# Nanobody design against a bacterial GYD domain-containing protein

The surface covered by this nanobody lies mostly on two helical stretches of a bacterial GYD domain-containing protein, with a few loop residues at their edges. All structures were predicted, and binding effects were judged from those models rather than measured.

Target sequence: MATYAVLYKYTAEGAKNIRDSVKRAGRIRQENARAGFKVRDVFWTQGSYDMLAIVEAPSEEAMMGAMLNVVAAGNVTSTIMRAFDATEMSRILAQTLPLSQVPKAGSGKARKAAARA

Starting nanobody: QVQLQESGGGLVQAGGSLRLSCATSTHIPSFATMAWFRQAPGKEREFVAVLFWASGDTDYANSVKNRFTISRDNAKNTVYLQMNSLKPEDTAVYYCAAGVGGFGFDDERYYNNWGQGTQVTVSS

Folding the sequences together gives this model.
Amino acid sequence: MATYAVLYKYTAEGAKNIRDSVKRAGRIRQENARAGFKVRDVFWTQGSYDMLAIVEAPSEEAMMGAMLNVVAAGNVTSTIMRAFDATEMSRILAQTLPLSQVPKAGSGKARKAAARA
Amino acid sequence: QVQLQESGGGLVQAGGSLRLSCATSTHIPSFATMAWFRQAPGKEREFVAVLFWASGDTDYANSVKNRFTISRDNAKNTVYLQMNSLKPEDTAVYYCAAGVGGFGFDDERYYNNWGQGTQVTVSS
Repeated sequence: MATYAVLYKYTAEGAKNIRDSVKRAGRIRQENARAGFKVRDVFWTQGSYDMLAIVEAPSEEAMMGAMLNVVAAGNVTSTIMRAFDATEMSRILAQTLPLSQVPKAGSGKARKAAARA
Repeated sequence: QVQLQESGGGLVQAGGSLRLSCATSTHIPSFATMAWFRQAPGKEREFVAVLFWASGDTDYANSVKNRFTISRDNAKNTVYLQMNSLKPEDTAVYYCAAGVGGFGFDDERYYNNWGQGTQVTVSS
């Protein structure tokens, strides 16, 4: 499963029927869940975009295909972004950059000194 | 290109059963939504049943609930429609269809791959 952030803008038709937007999003969420997609959150936003969704999808191809069907309904246009959470990003960084070690409590020197008697 | 081919149609008495098959020419991807639709003479094509390949979940039109069962064979890339307790009003050409995602699963407009159909005739 991969996580995506999807930004939406209403089309003219979507804006005309804006009172249905919450119900439509709920139906899309329920129907796509049956096909293996998980809509984690949906927000209606101010500014240059009108909605934001956080979606988990089984593959890149599946995400694109399902979104094309949603866009084809004519109420929104979309921009899809592959997203990484903090856990995923930490794994990526560990593979590409050496990380400074946290000062360890029990460096070997202190431990060895305690063994005298 | 995915090509869909239905088979198993025919003439059957009311109360009887038929099993339709829909074979595909290529592997069915896990995100596929597979459905059966039907069209009676002079009527619009209507939704019958759907199977979501990823989850294995299914759904049915109210008119066929508890009489029809959609199923699959992953190894054969085949979808089936078991039709029991058939009625004269089930007479139609039955179409297999493939789409993506769950949105619009009961709406023919969201399916872009269709078989040629197989005739089912239920006599009284």

Numbering is sequential along each chain, without an antibody scheme. All mutations were in the binder, and each variant was built on and compared with the best design so far, called the template.

## 1. D57R

Following D57R, a charge reversal in CDR2, the binder was predicted to bind more weakly. Neither it nor the starting design had a reliable docked position, so contacts could not explain the decline. The starting design remained the template.

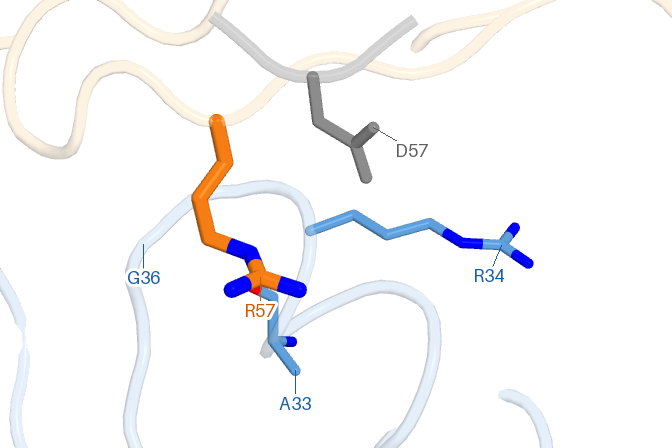
D57R near target A33, R34 and G36, with the old side chain gray, the new one orange and target residues blue. In every panel, a dashed line is a polar contact in that particular model; a bond that most other predictions lack is treated as absent in the text.

## 2. D59Y, V100A and F103W

Predicted affinity after D59Y in CDR2, with V100A and F103W in CDR3, stood below the template's. The variant traded an acid for a ring, trimmed one hydrophobic side chain and enlarged another. With the binding mode still uncertain, none could be singled out, and the set was dropped.

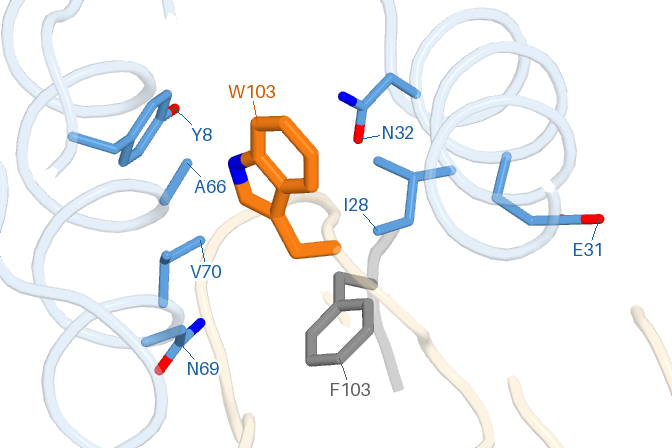
F103W with target Y8, I28, E31, N32, A66, N69 and V70.

## 3. F31Y and A32Y

With F31Y and A32Y in CDR1, modelled binding improved. A credible complex emerged, in which binder Y31 rested against target F37 and A62, a nonpolar patch suited to a ring. Binder Y32 made no consistent contact, though it may have shaped the loop. Their contributions could not be separated, and both entered the template.

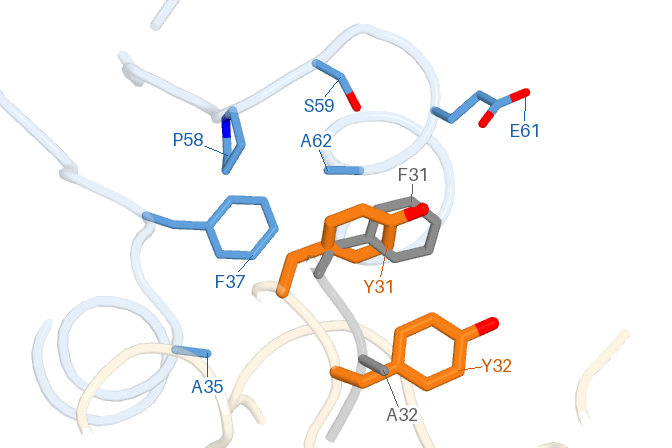
F31Y and A32Y with target A35, F37, P58, S59, E61 and A62.

## 4. V100A

V100A, now alone in CDR3, gave a binder predicted to be tighter than the template. Like valine, alanine lay against target G65 and hydrogen-bonded through its backbone to target N69.

The differences came elsewhere. Binder S55 and D57 gained packing against target R34, while binder F103 moved from target N69, V70 and A73 to R24. Glycine leaves a helix surface that can be approached closely, and the smaller alanine may have let the binder settle differently there. V100A was kept.

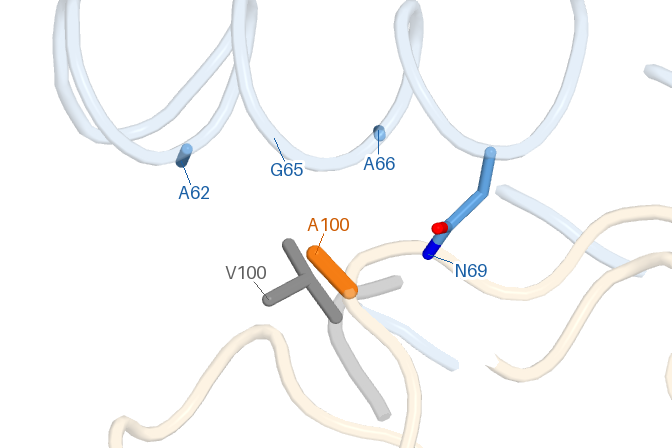
V100A with target A62, G65, A66 and N69.

## 5. F52V

When F52V was introduced into CDR2, predicted binding was greatly weakened. The phenylalanine had covered target R34 and A35, whereas the valine variant could not be placed reliably. Valine probably lacked the reach and flat face to lie along the arginine. F52 stayed.

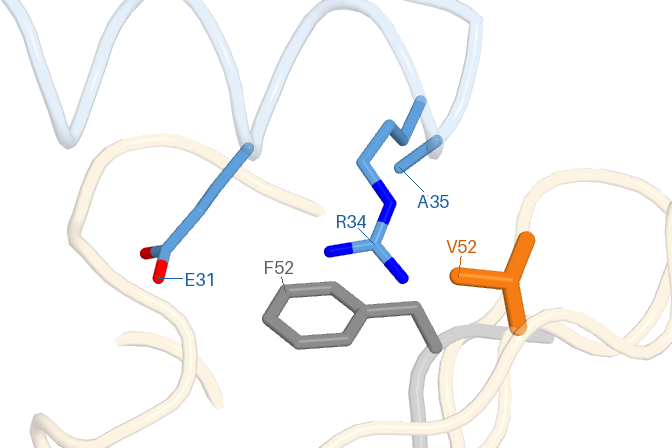
F52V with target E31, R34 and A35.

## 6. R109K

In the R109K variant, computed recognition of the target was far poorer. This CDR3 arginine had touched target A73 and hydrogen-bonded to its backbone; with lysine, no dependable complex emerged. Positive charge alone was evidently insufficient, perhaps because lysine lacks arginine's broad hydrogen-bonding head. R109 was retained.

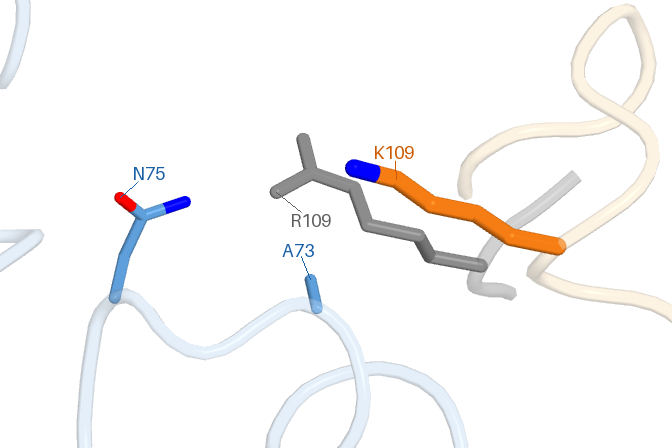
R109K with target A73 and N75.

## 7. A100G

Following A100G, the binder was expected to bind much more weakly, and its placement became uncertain. Glycine removed the methyl group facing target G65. It may also have loosened the CDR3 backbone that bonded to target N69. The template kept alanine.

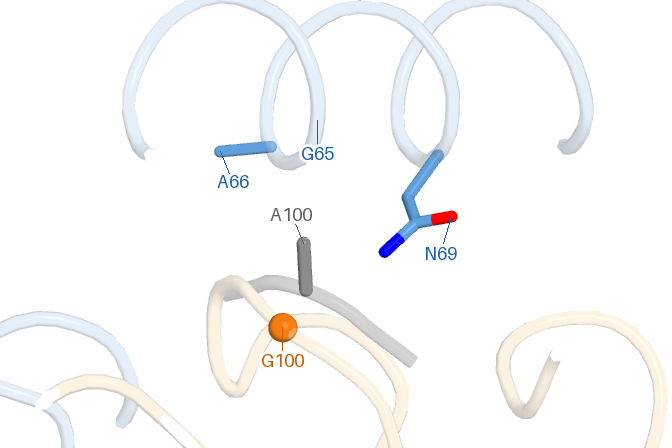
A100G with target G65, A66 and N69.

## 8. A100Q

Modelled affinity after A100Q fell far below the template's, again without a trustworthy complex. A long polar side chain probably fitted badly against target G65. Alanine, which stayed, had now outperformed glycine, valine and glutamine, suggesting room for about one methyl group.

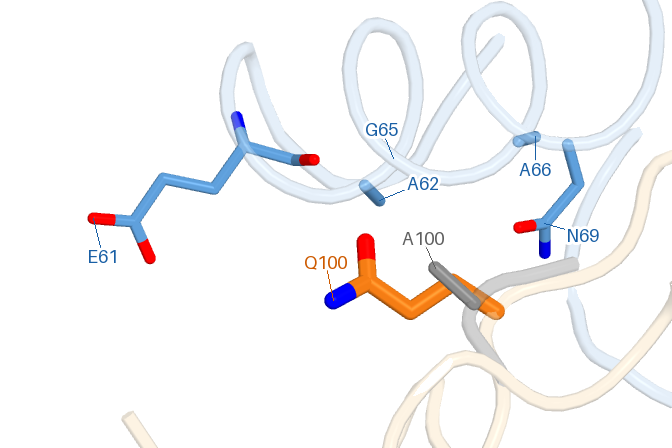
A100Q with target E61, A62, G65, A66 and N69.

## 9. Y31F and R109Y

With Y31F in CDR1 and R109Y in CDR3, predicted binding weakened sharply. One mutation removed the hydroxyl from the ring beside target F37 and A62, and the other replaced the arginine bonded to target A73. No reliable structure showed which mattered, although the sensitivity to R109K made position 109 a suspect. Both were discarded.

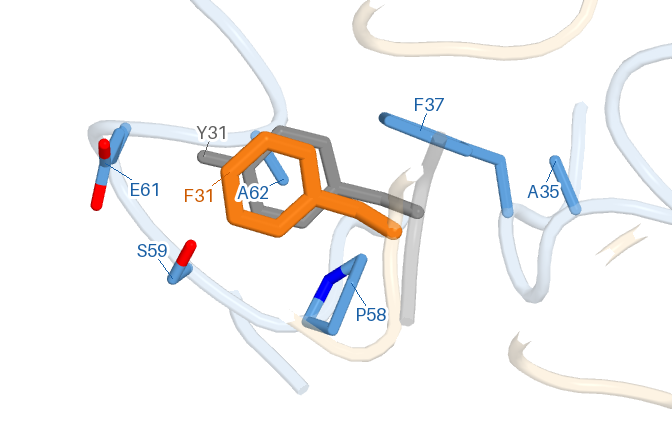
Y31F with target A35, F37, P58, S59, E61 and A62.

## 10. D59Q

D59Q in CDR2 produced a binder predicted to be far looser, with no well-defined docking. The aspartate had formed a salt bridge with target R34. Glutamine can hydrogen-bond but is longer and neutral, so losing the charge pair was the likely cause. D59 remained.

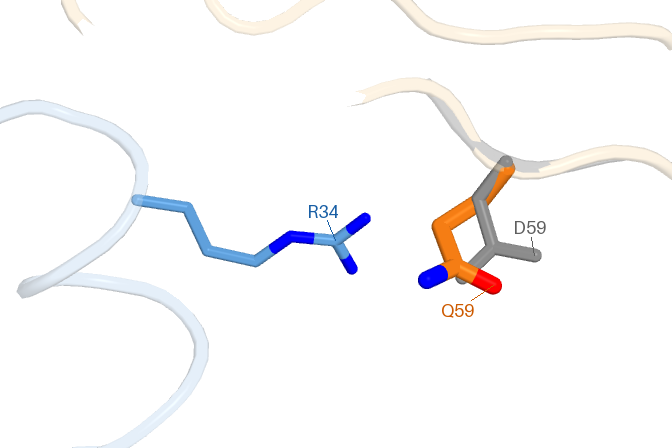
D59Q, overlaid on the earlier design's pose, with target R34.

## 11. Y31E and G99L

When Y31E in CDR1 and G99L in CDR3 were introduced, computed binding was severely weakened. Glutamate put a charge where a ring had met target F37 and A62, and leucine added bulk where glycine had only grazed target N69. Either could explain the loss of a reliable complex, and neither was kept.

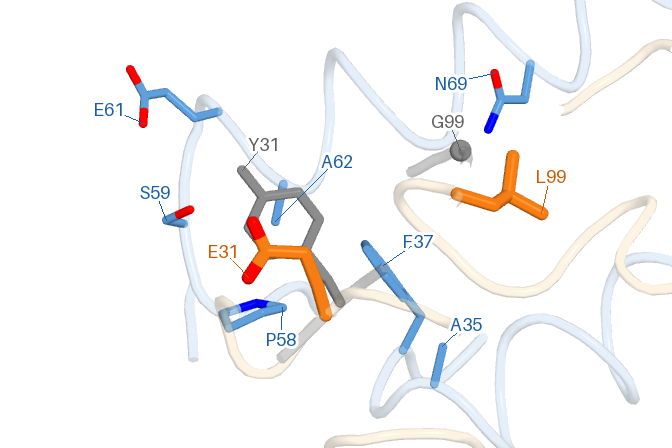
Y31E and G99L with target A35, F37, P58, S59, E61, A62 and N69.

## 12. F105K and N112L

In the variant with F105K and N112L, both in CDR3, predicted recognition was poorer, though the complex stayed well defined. Lysine preserved the phenylalanine's packing against target E31 and added a salt bridge to it, but came close to the like charge of target R27.

Leucine lay against target L68, N69 and A72, where asparagine had only brushed N69. Binder F103 also left target R24 for N32, A66 and V70. Repulsion from R27 may have outweighed the new contacts, but the mutations were not separated. The template was unchanged.

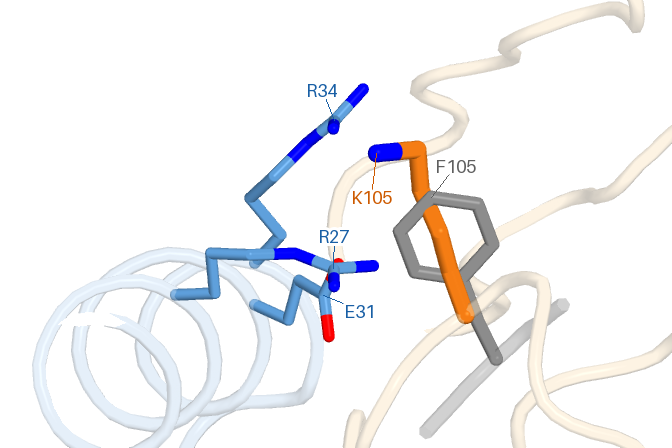
F105K with target R27, E31 and R34.

## 13. Y31V, G101F and G104Q

Following Y31V in CDR1, with G101F and G104Q in CDR3, the binder was predicted to bind far more weakly. Valine removed the ring facing target F37 and A62. Binder G101 had skimmed target A35, F37 and A66, and G104 had made a backbone hydrogen bond to target E31. Replacing these glycines may have crowded or distorted the loop, but no dependable complex confirmed this. All three were dropped.

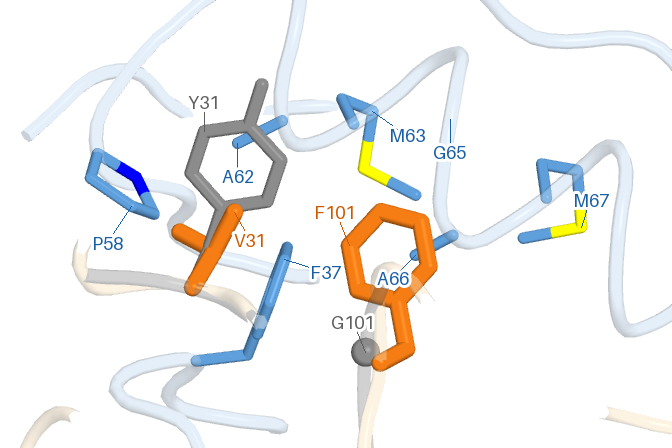
Y31V and G101F, overlaid on the earlier design's pose, with target F37, P58, A62, M63, G65, A66 and M67.

## 14. F52I, D106F and Y110L

Expected affinity after F52I in CDR2, with D106F and Y110L in CDR3, stood far below the template's, and docking was unresolved. Binder F52 had covered target R34 and A35, D106 had paired with target R27, and Y110 had rested on target V70 and A73. Two rings and a salt bridge were removed together, so the cost could not be divided. None was adopted.

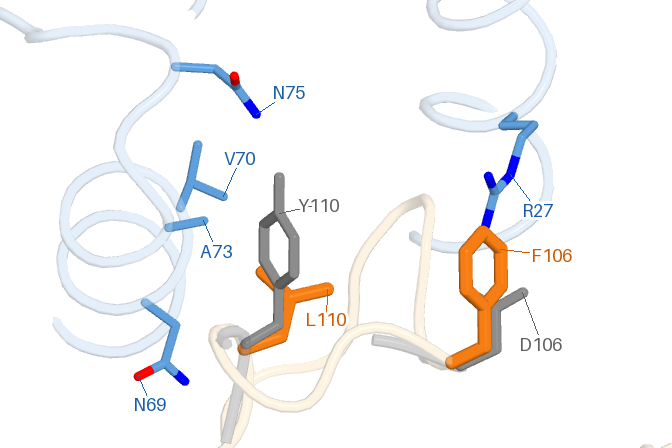
Y110L and D106F, overlaid on the earlier design's pose, with target R27, N69, V70, A73 and N75.

## 15. Y31F and R109S

With Y31F and R109S, modelled binding weakened, although a defined complex survived. Binder F31 still met target F37 and A62 and added E61, so that packing did not require the hydroxyl. Serine made no lasting contact, giving up arginine's hold on target A73. Binder S55 and D57 lost their packing against target R34, and binder F103 gained target V70 as Y110 lost it.

With F31 common to both, serine at 109 fared better than tyrosine had. The contacts did not explain why lysine had been so disruptive. Neither mutation was kept.

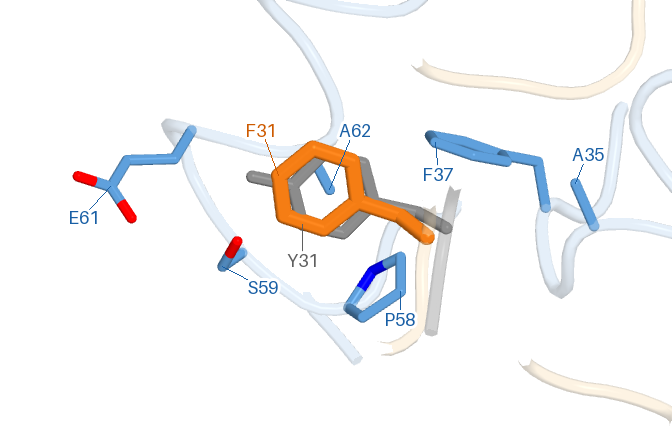
Y31F with target A35, F37, P58, S59, E61 and A62.

## 16. F52Y and N112T

F52Y in CDR2 with N112T in CDR3 gave a binder predicted to be much looser, with no reliable placement. Tyrosine added a hydroxyl to the ring covering target R34 and A35, while threonine replaced an asparagine that scarcely reached target N69. The earlier losses involving position 52 cast suspicion on the hydroxyl without isolating it. Both were set aside.

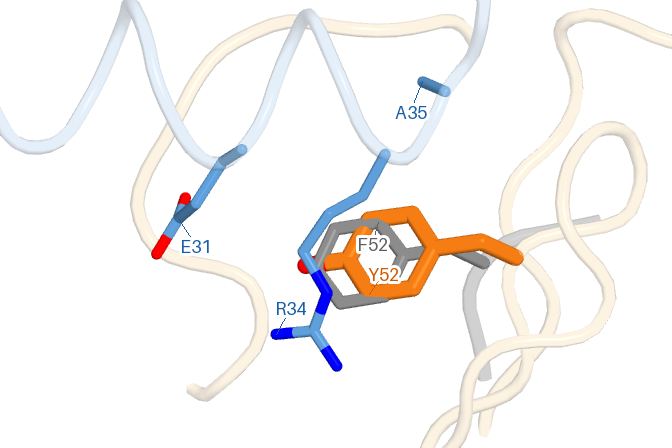
F52Y with target E31, R34 and A35.

## 17. W53Y, G99A and N112L

When W53Y in CDR2 was introduced with G99A and N112L in CDR3, predicted binding was greatly improved. Neither ring at binder position 53 made consistent contact. Binder A99 packed against target N69, which glycine had only grazed. Binder L112 went beyond asparagine's slight contact to cover target L68, N69 and A72, adding a backbone hydrogen bond to N69. Binder A100 lost its own bond to N69, and F103 gained target V70.

Fuller nonpolar coverage of this helix plausibly drove the gain. However, N112L had also appeared in a weaker variant, and no mutation here was isolated. All three were kept.

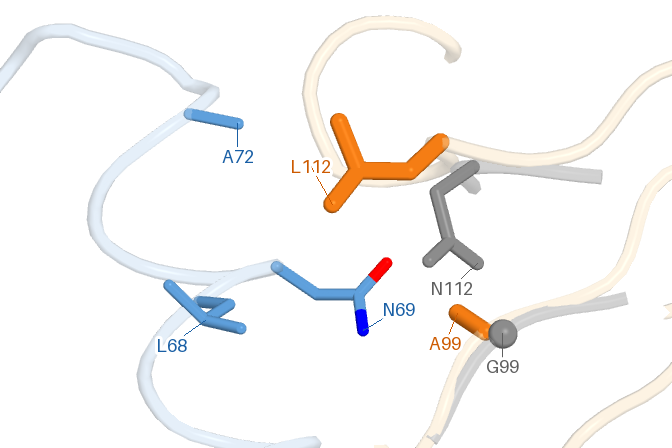
N112L and G99A with target L68, N69 and A72.

## The final design and the target's preferences

The best design carried F31Y, A32Y, W53Y, G99A, V100A and N112L. It was predicted to bind far better than the start, with a moderately confident interface.

Final sequence: QVQLQESGGGLVQAGGSLRLSCATSTHIPSYYTMAWFRQAPGKEREFVAVLFYASGDTDYANSVKNRFTISRDNAKNTVYLQMNSLKPEDTAVYYCAAAAGGFGFDDERYYLNWGQGTQVTVSS

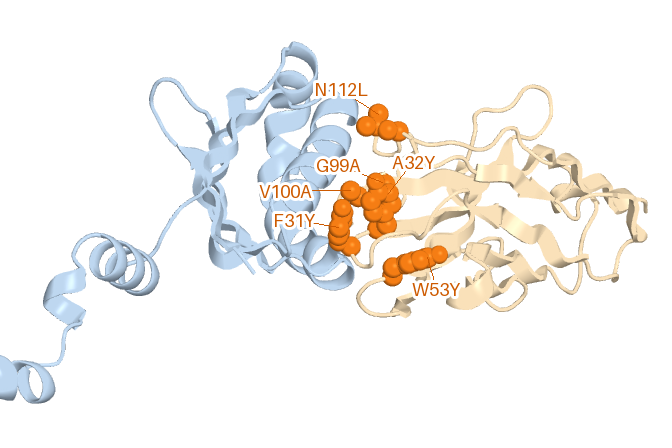
The final complex, with the target pale blue, the binder pale orange and side chains that differ from the start as orange spheres.

The predictions favored surrounding target R34 with CDR2: phenylalanine at 52 for packing, S55 and the T58 backbone for hydrogen bonds, and aspartates at 57 and 59 for salt bridges. In CDR1, they favored an aromatic residue at 31 against target F37 and A62.

Along the target helix from G65 to A73, they favored closely fitted CDR3 side chains: alanine at 100 and, on evidence from combined mutations, alanine at 99 and leucine at 112. Arginine was the preferred residue at 109, although in the final model it packed against target A73 without the earlier hydrogen bond and lay near the like charge of target R24. Binder F103, F105 and Y110 supplied further packing, and G104 bonded to target E31, but none was tested alone.

The clearest changes to avoid were valine at 52, loss of the acid at 57 or 59, lysine at 109, and a larger or smaller residue than alanine at 100. More tentatively, the predictions disfavored bulk at 99, 101 and 104, and a positive charge at 105 beside target R27.